Researcher: The target is a DUF4352 domain-containing protein from Streptosporangiales.

Target sequence: MQPSSPWPPAAASPARRPPSKRGRRAGGRAERSKRPAEPKAAGIGAAVRDGKFTFTVTELERRERIGSDVIGADAQGVFLLVHVKVENIGDEAQTFMAAAQRLHAGGKQYEADSGASIYLDDAKSLYETINPGNVVKGVVLFDVPKTLKPETIELHDSLFSGGVRVSLS

Starting minibinder: MKDYKNMSLEEFEEEMKALYEAEKDERGPAAGAMEAFIDLYEFFAAKGMTPEKEARLREMLKQIVKDIEEYEAKNQ

This is the structural model for those sequences.
Amino acid sequence: MQPSSPWPPAAASPARRPPSKRGRRAGGRAERSKRPAEPKAAGIGAAVRDGKFTFTVTELERRERIGSDVIGADAQGVFLLVHVKVENIGDEAQTFMAAAQRLHAGGKQYEADSGASIYLDDAKSLYETINPGNVVKGVVLFDVPKTLKPETIELHDSLFSGGVRVSLS
Amino acid sequence: MKDYKNMSLEEFEEEMKALYEAEKDERGPAAGAMEAFIDLYEFFAAKGMTPEKEARLREMLKQIVKDIEEYEAKNQ
Repeated sequence: MQPSSPWPPAAASPARRPPSKRGRRAGGRAERSKRPAEPKAAGIGAAVRDGKFTFTVTELERRERIGSDVIGADAQGVFLLVHVKVENIGDEAQTFMAAAQRLHAGGKQYEADSGASIYLDDAKSLYETINPGNVVKGVVLFDVPKTLKPETIELHDSLFSGGVRVSLS
Repeated sequence: MKDYKNMSLEEFEEEMKALYEAEKDERGPAAGAMEAFIDLYEFFAAKGMTPEKEARLREMLKQIVKDIEEYEAKNQ
């Protein structure tokens, strides 16, 4: 009678909770203070890699509204659209998810705006499956204060990957 | 996450909402993806569900589940 959860019970329920990077120092630099001297951060136009994806940020765009006058969303601040080429360099189809990506600015972290992203490119901005060897053009959408100066975008090939940073300034 | 093949998307969306509410105060890396799935499901349902929309939702769900399972396997 009791329906089973679609999530496995915490098999191997370690005494510690699932890891959450949010409980650590903001900015992985402080949490990873023992890392070697970091190479100069790649900028817009440079190809960077996280796991099975190679990313190239190609453009930043700002809009106050996504969609039409009738069907769409207005930003609370302004929409920042980060245009990214995404290549699957792995051996299997894999989905690029906007929800995995992070924007860093002013000591804060912003997540992609899923509600507004629905109105971009027939909702492909939320996710897109990429076959091995293929390249797609994605857009990651953030709703940010109008005065915000974007600093970096952290790009991930999956929800729990370490990610790779790209300078936006 | 063994029974996904046999659950309707409606049942998944309900489970996703429950998990999201249970975890939202300790927002983990998957919380945003769960939120996006819920938003997309509700958007598609309001427009009228089609086999194509269902396939897209199941593809997204499959990736979320895969990422979670891979993370859990590494932390065994």

Modeller: All structures and binding effects here are computed, not measured.

Researcher: Is predicted binding tighter or looser with glutamine in place of the binder's Glu26 and tyrosine in place of Arg27?

Modeller: Looser, so the starting design remains the baseline. Glu26 in helix 1 and Arg27 in the following loop form salt bridges with target Arg17 and Glu111, respectively. Their neutral replacements lose both, a likely cost, and in the shifted pose the tyrosine only grazes target Phe160.

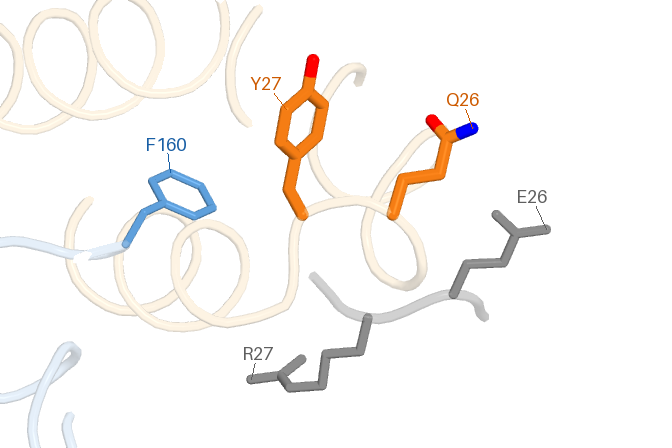
Gln26 and Tyr27 with target Phe160, the old binder overlaid on the new pose; old side chains are gray, new ones orange and target residues blue. Throughout, dashed lines are the polar contacts of just the one model drawn; the text follows the consensus of the predictions, so the two can differ.

Researcher: Would a variant with isoleucine in place of Glu26 and aspartate in place of Leu40 bind less well than the baseline?

Modeller: Yes, less well, by prediction. Isoleucine gives up the bridge to target Arg17. Leu40 in helix 2 rests against target Leu126 and Tyr127, whereas aspartate merely brushes Ser114 and Gly115. A charge probably suits that hydrophobic patch poorly.

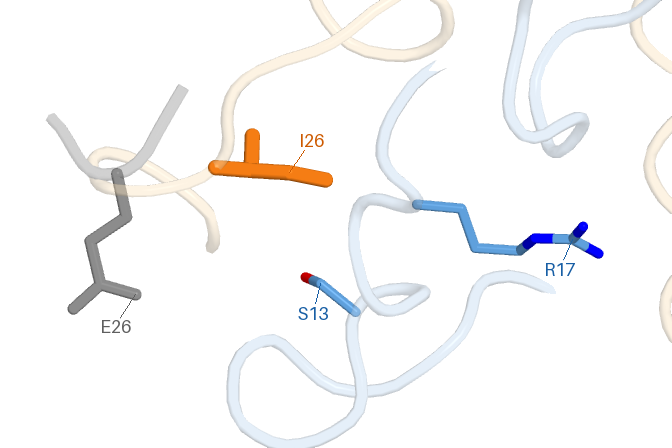
Isoleucine in place of Glu26, with target Ser13 and Arg17.

Researcher: Are tyrosines in place of Arg27 and Gln63 favourable or unfavourable for binding?

Modeller: Strongly unfavourable in the model, with no reliable placement of the binder. Gln63 in helix 3 normally hydrogen-bonds to target Thr95 and lies against Met97. A bulky ring may not reproduce that fit, though Arg27's charge is gone too.

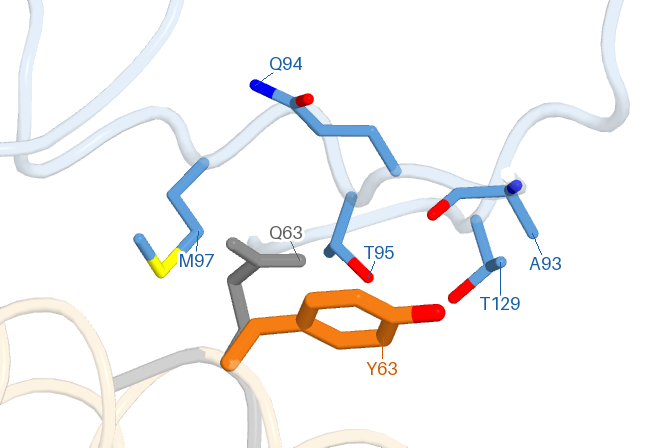
Tyrosine in place of Gln63, overlaid on the earlier pose, with target Gln94, Thr95 and Met97.

Researcher: Tighter or looser with phenylalanine in place of Tyr20 and glutamine in place of Leu61?

Modeller: Tighter, by prediction, and this becomes the baseline. Neither position, in helices 1 and 3, steadily touches the target before or after, so the effect seems indirect. The pose shifts: binder Asp39 and Arg56 gain hydrogen bonds to the target backbone at Gly115 and Ala123, while Arg56 loses its salt bridge to target Asp122.

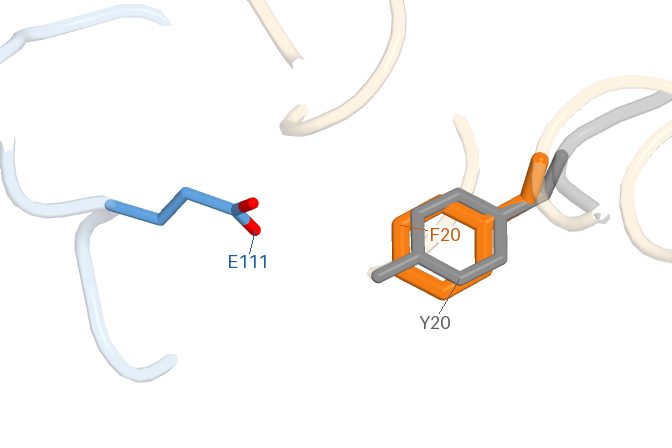
Phenylalanine in place of Tyr20, with target Glu111 and the old binder overlaid on the new pose.

Researcher: Would leucine in place of Glu23 and isoleucine in place of Phe43 weaken binding?

Modeller: Yes, weaker binding is expected. Position 23 in helix 1 trades a hydrogen bond with target Ser5 for contact with Trp7. Phe43 in helix 2 spans target Ile118 and Tyr119, but the smaller isoleucine reaches only Ile118, which may contribute.

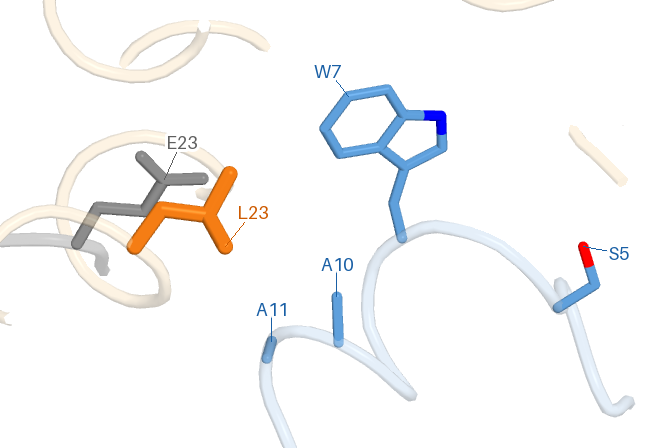
Leucine in place of Glu23, with target Ser5 and Trp7.

Researcher: Is tryptophan in place of Pro29, with methionine in place of Ile64, favourable or unfavourable?

Modeller: Very unfavourable, as computed, and no dependable pose emerges. In the baseline, Pro29 starts helix 2 against target Ala100, His156 and Leu159, while Ile64 in helix 3 meets target Met97 and Leu159. Tryptophan may be too large, but methionine's part cannot be separated.

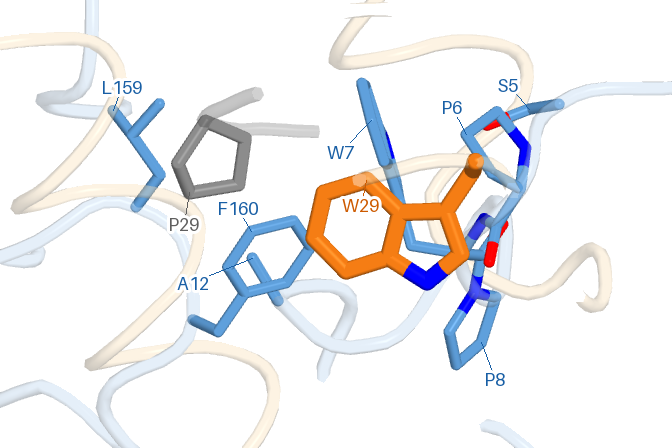
Tryptophan in place of Pro29, overlaid on the earlier pose, with target Trp7, Leu159 and Phe160.

Researcher: Tighter or looser with phenylalanine in place of Arg27, glutamine in place of Pro29 and isoleucine in place of Ala33?

Modeller: Much looser, by prediction. Position 27 leaves target Arg102 and Glu111 for Trp7. Glutamine hydrogen-bonds to target Leu159's backbone but loses proline's packing. Ile33 in helix 2 adds target Met97, yet binder Ile68 parts from target Phe160. The new contacts apparently cannot compensate.

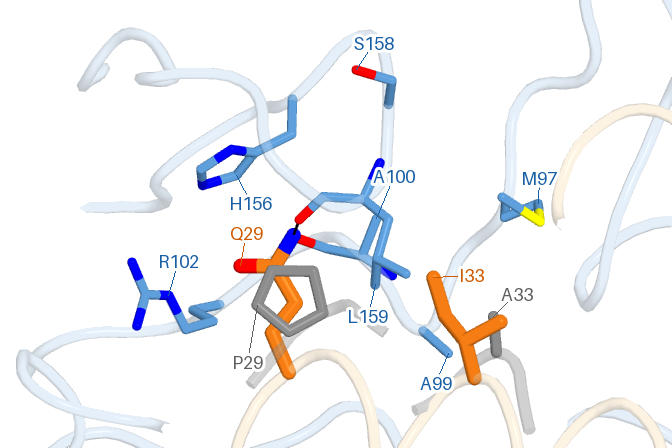
The new Gln29 and Ile33, with target Met97, Ala100, His156 and Leu159.

Researcher: Would valine in place of Arg56 and glutamine in place of Met60 bind less well than the baseline?

Modeller: Yes, far less well in the model, and the pose is uncertain. Both original helix 3 residues lie against target Tyr127, and Arg56 hydrogen-bonds to it and to the target backbone at Asp122 and Ala123. Valine's short, nonpolar side chain cannot make such bonds, a plausible cause.

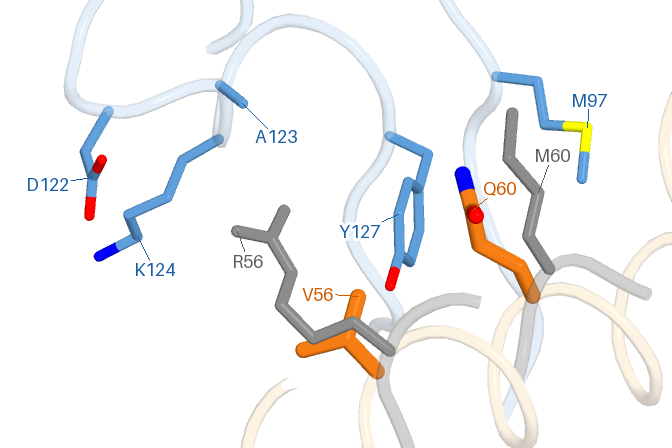
Val56 and Gln60 overlaid on the earlier pose, with target Asp122, Ala123 and Tyr127.

Researcher: Favourable or unfavourable: aspartate in place of Glu23, isoleucine in place of Gly28 and histidine in place of Phe43?

Modeller: Markedly unfavourable by prediction, without a trustworthy pose. Aspartate shortens the side chain that bonds to target Ser5, and histidine offers a more polar ring to target Ile118 and Tyr119. Gly28 only skims target Pro9 and Arg102, but its loop may need glycine's flexibility.

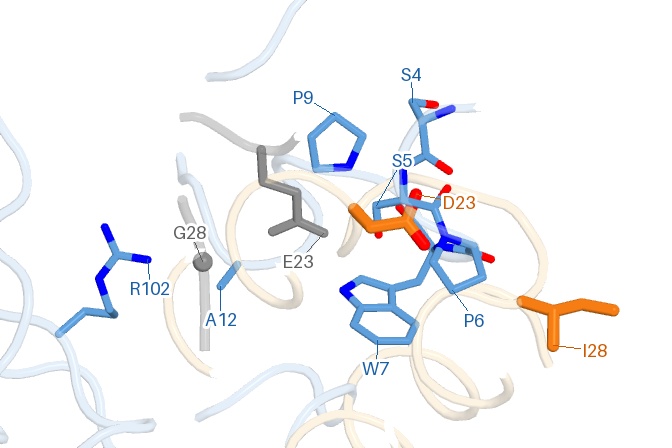
Ile28 and Asp23 overlaid on the earlier pose, with target Ser5, Pro9 and Arg102.

Researcher: Tighter or looser with phenylalanines in place of Pro29 and Ala30, and tryptophan in place of Arg56?

Modeller: Far looser, as modelled, with no clear binding position. Pro29 and Ala30 sit against target Leu159, with Ala30 also meeting target Trp7 and Phe160, so large rings could crowd this spot. Tryptophan also removes the charged group that arginine uses for hydrogen bonding.

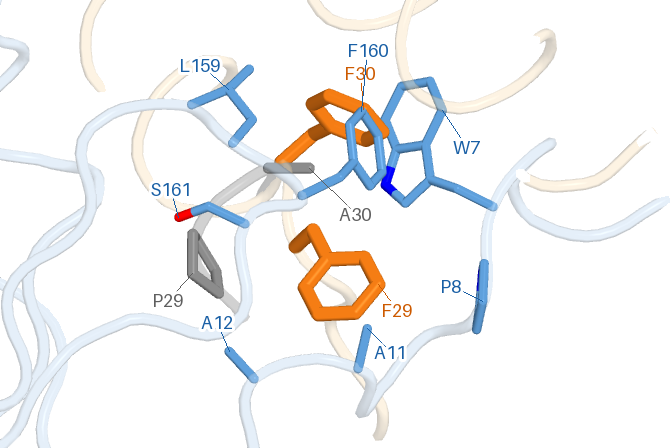
Phe29 and Phe30 overlaid on the earlier pose, with target Trp7, Leu159 and Phe160.

Researcher: Would methionine in place of Ala22 and tyrosine in place of Glu59 weaken binding?

Modeller: Yes, predicted binding drops sharply. Position 22 in helix 1 moves its contact from target Ser4 to Ser5. Glu59 in helix 3 hydrogen-bonds to target Tyr127 and Thr129, whereas tyrosine just leans on Thr129. Those bonds may matter more than the salt bridge binder Arg56 regains with target Asp122.

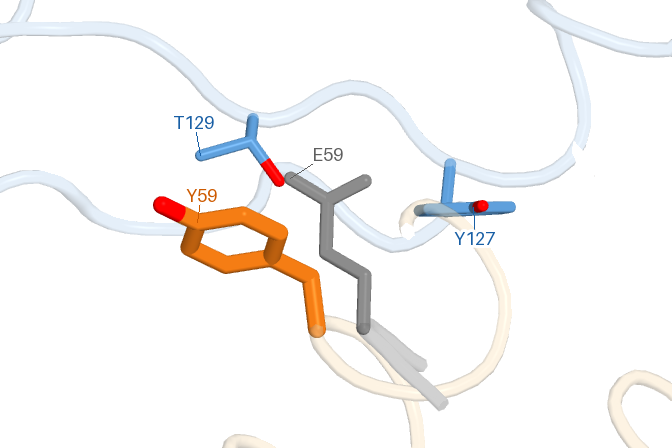
Tyrosine in place of Glu59, with target Tyr127 and Thr129.

Researcher: Is glutamine in place of Lys47, with asparagine in place of Met60, favourable or unfavourable?

Modeller: Favourable in the prediction, so both join the baseline. Position 47 in helix 2 makes no lasting target contact either way. Asn60 still touches target Tyr127, which now meets binder Ala36 and hydrogen-bonds to the binder backbone at Ala33 and Phe37. The shorter side chain may let that tyrosine settle against helix 2, although binder Asp39 and Arg56 lose some hydrogen bonding.

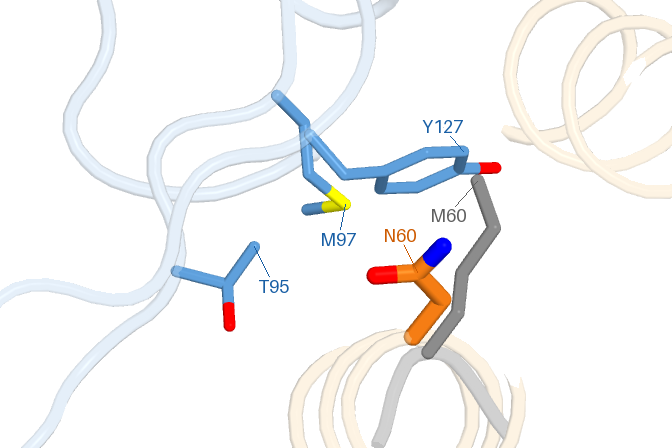
Asparagine in place of Met60, with target Thr95, Met97 and Tyr127.

Researcher: Tighter or looser with glutamate in place of Ala18, lysine in place of Glu23 and phenylalanine in place of Met34?

Modeller: Tighter, as computed, and all three enter the baseline. Glu23 by now rests on target Pro9; lysine instead lies along target Trp7 and hydrogen-bonds to the backbone of Trp7 and Pro8, whose carbonyls suit its amine. Position 34 in helix 2 keeps touching Trp7, now with a ring, while position 18 has no steady contact. The pose also shifts, bonding binder Arg27 to target Gln109, and no single change can take the credit.

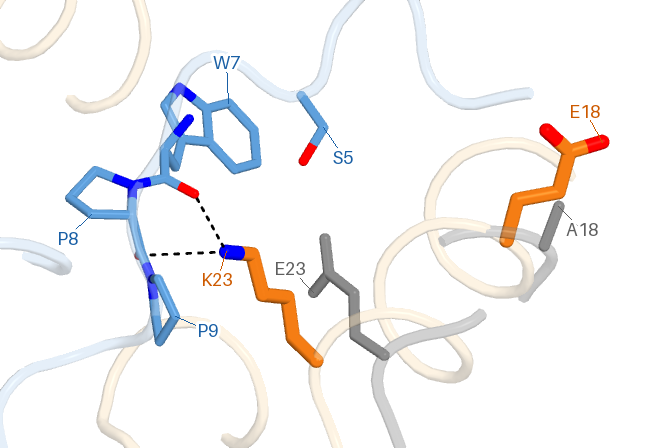
Lys23 and Glu18 with target Trp7, Pro8 and Pro9, the old binder overlaid on the new pose.

Researcher: Would phenylalanine in place of Leu19, with histidines in place of Asp39 and Tyr71, bind less well?

Modeller: Yes, less well by prediction. Phe19 in helix 1 keeps target Trp7 and adds Pro8; His39 in helix 2 keeps the bond to target Ser114 and adds Gly115. However, position 71 in helix 3 loses target Trp7 and Pro8, retaining only Phe160, and binder Arg27 releases target Gln109. These losses may outweigh the gains.

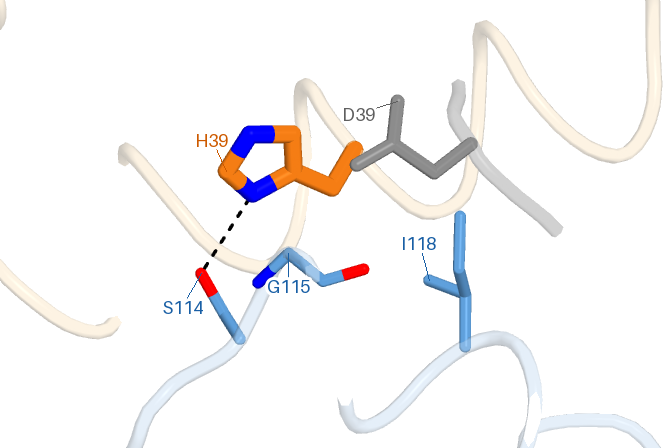
Histidine in place of Asp39, with target Ser114, Gly115 and Ile118.

Researcher: Is tyrosine in place of Ala30, with leucine in place of Asn60, favourable or unfavourable?

Modeller: Strongly unfavourable in the model. Position 30 keeps target Phe160 but leaves Leu159 for Pro3, Ser4 and Pro6, while Leu60 touches target Met97 as well as Tyr127. The binder shifts, perhaps pushed by the larger ring, and its Arg27 loses target Gln109.

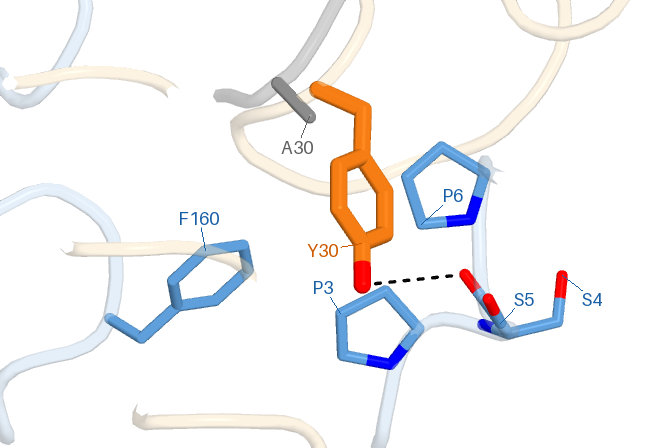
Tyrosine in place of Ala30, with target Pro3, Ser4, Pro6 and Phe160, the old binder overlaid on the new pose.

Researcher: Which design is best overall?

Modeller: The one carrying Glu18, Phe20, Lys23, Phe34, Gln47, Asn60 and Gln61, which is predicted to bind far better than the start, with a confidently modelled interface.

Its sequence: MKDYKNMSLEEFEEEMKELFEAKKDERGPAAGAFEAFIDLYEFFAAQGMTPEKEARLRENQKQIVKDIEEYEAKNQ

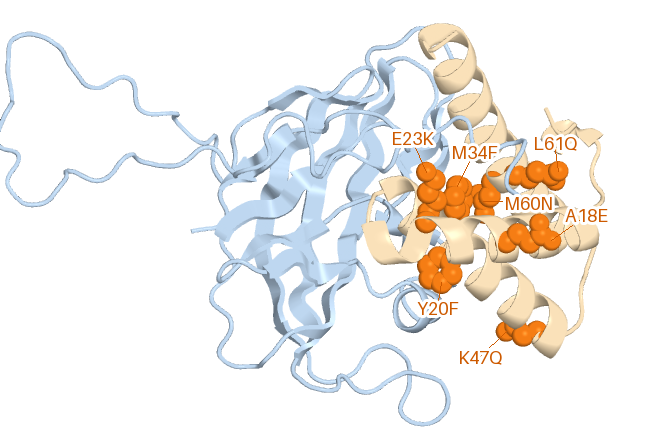
The final complex, target pale blue and binder pale orange, with side chains that differ from the start as orange spheres.

Researcher: What does this target want from a binder?

Modeller: The predictions favour nonpolar cover for target Trp7 and Phe160, supplied by binder Leu19, Phe34, Ile68 and Tyr71, with Lys23 donating hydrogen bonds to the nearby target backbone. Target Leu159 appears to prefer compact partners, such as binder Pro29, Ala30 and Ala33. Target Tyr127 is suited by hydrophobic Leu40 and short, polar Asn60, and target Ile118 and Tyr119 by the binder's aromatic Phe43.

Around these patches they favour polar pairings from binder to target: Arg27 with Glu111, Arg56 with Asp122, Glu59 with Thr129 and Gln63 with Thr95. They argue against bulky rings at binder positions 29 and 30, aromatic replacements for those polar residues, a negative charge at 40 and smaller side chains at 43. Since every variant combines changes, each single-position preference remains an inference.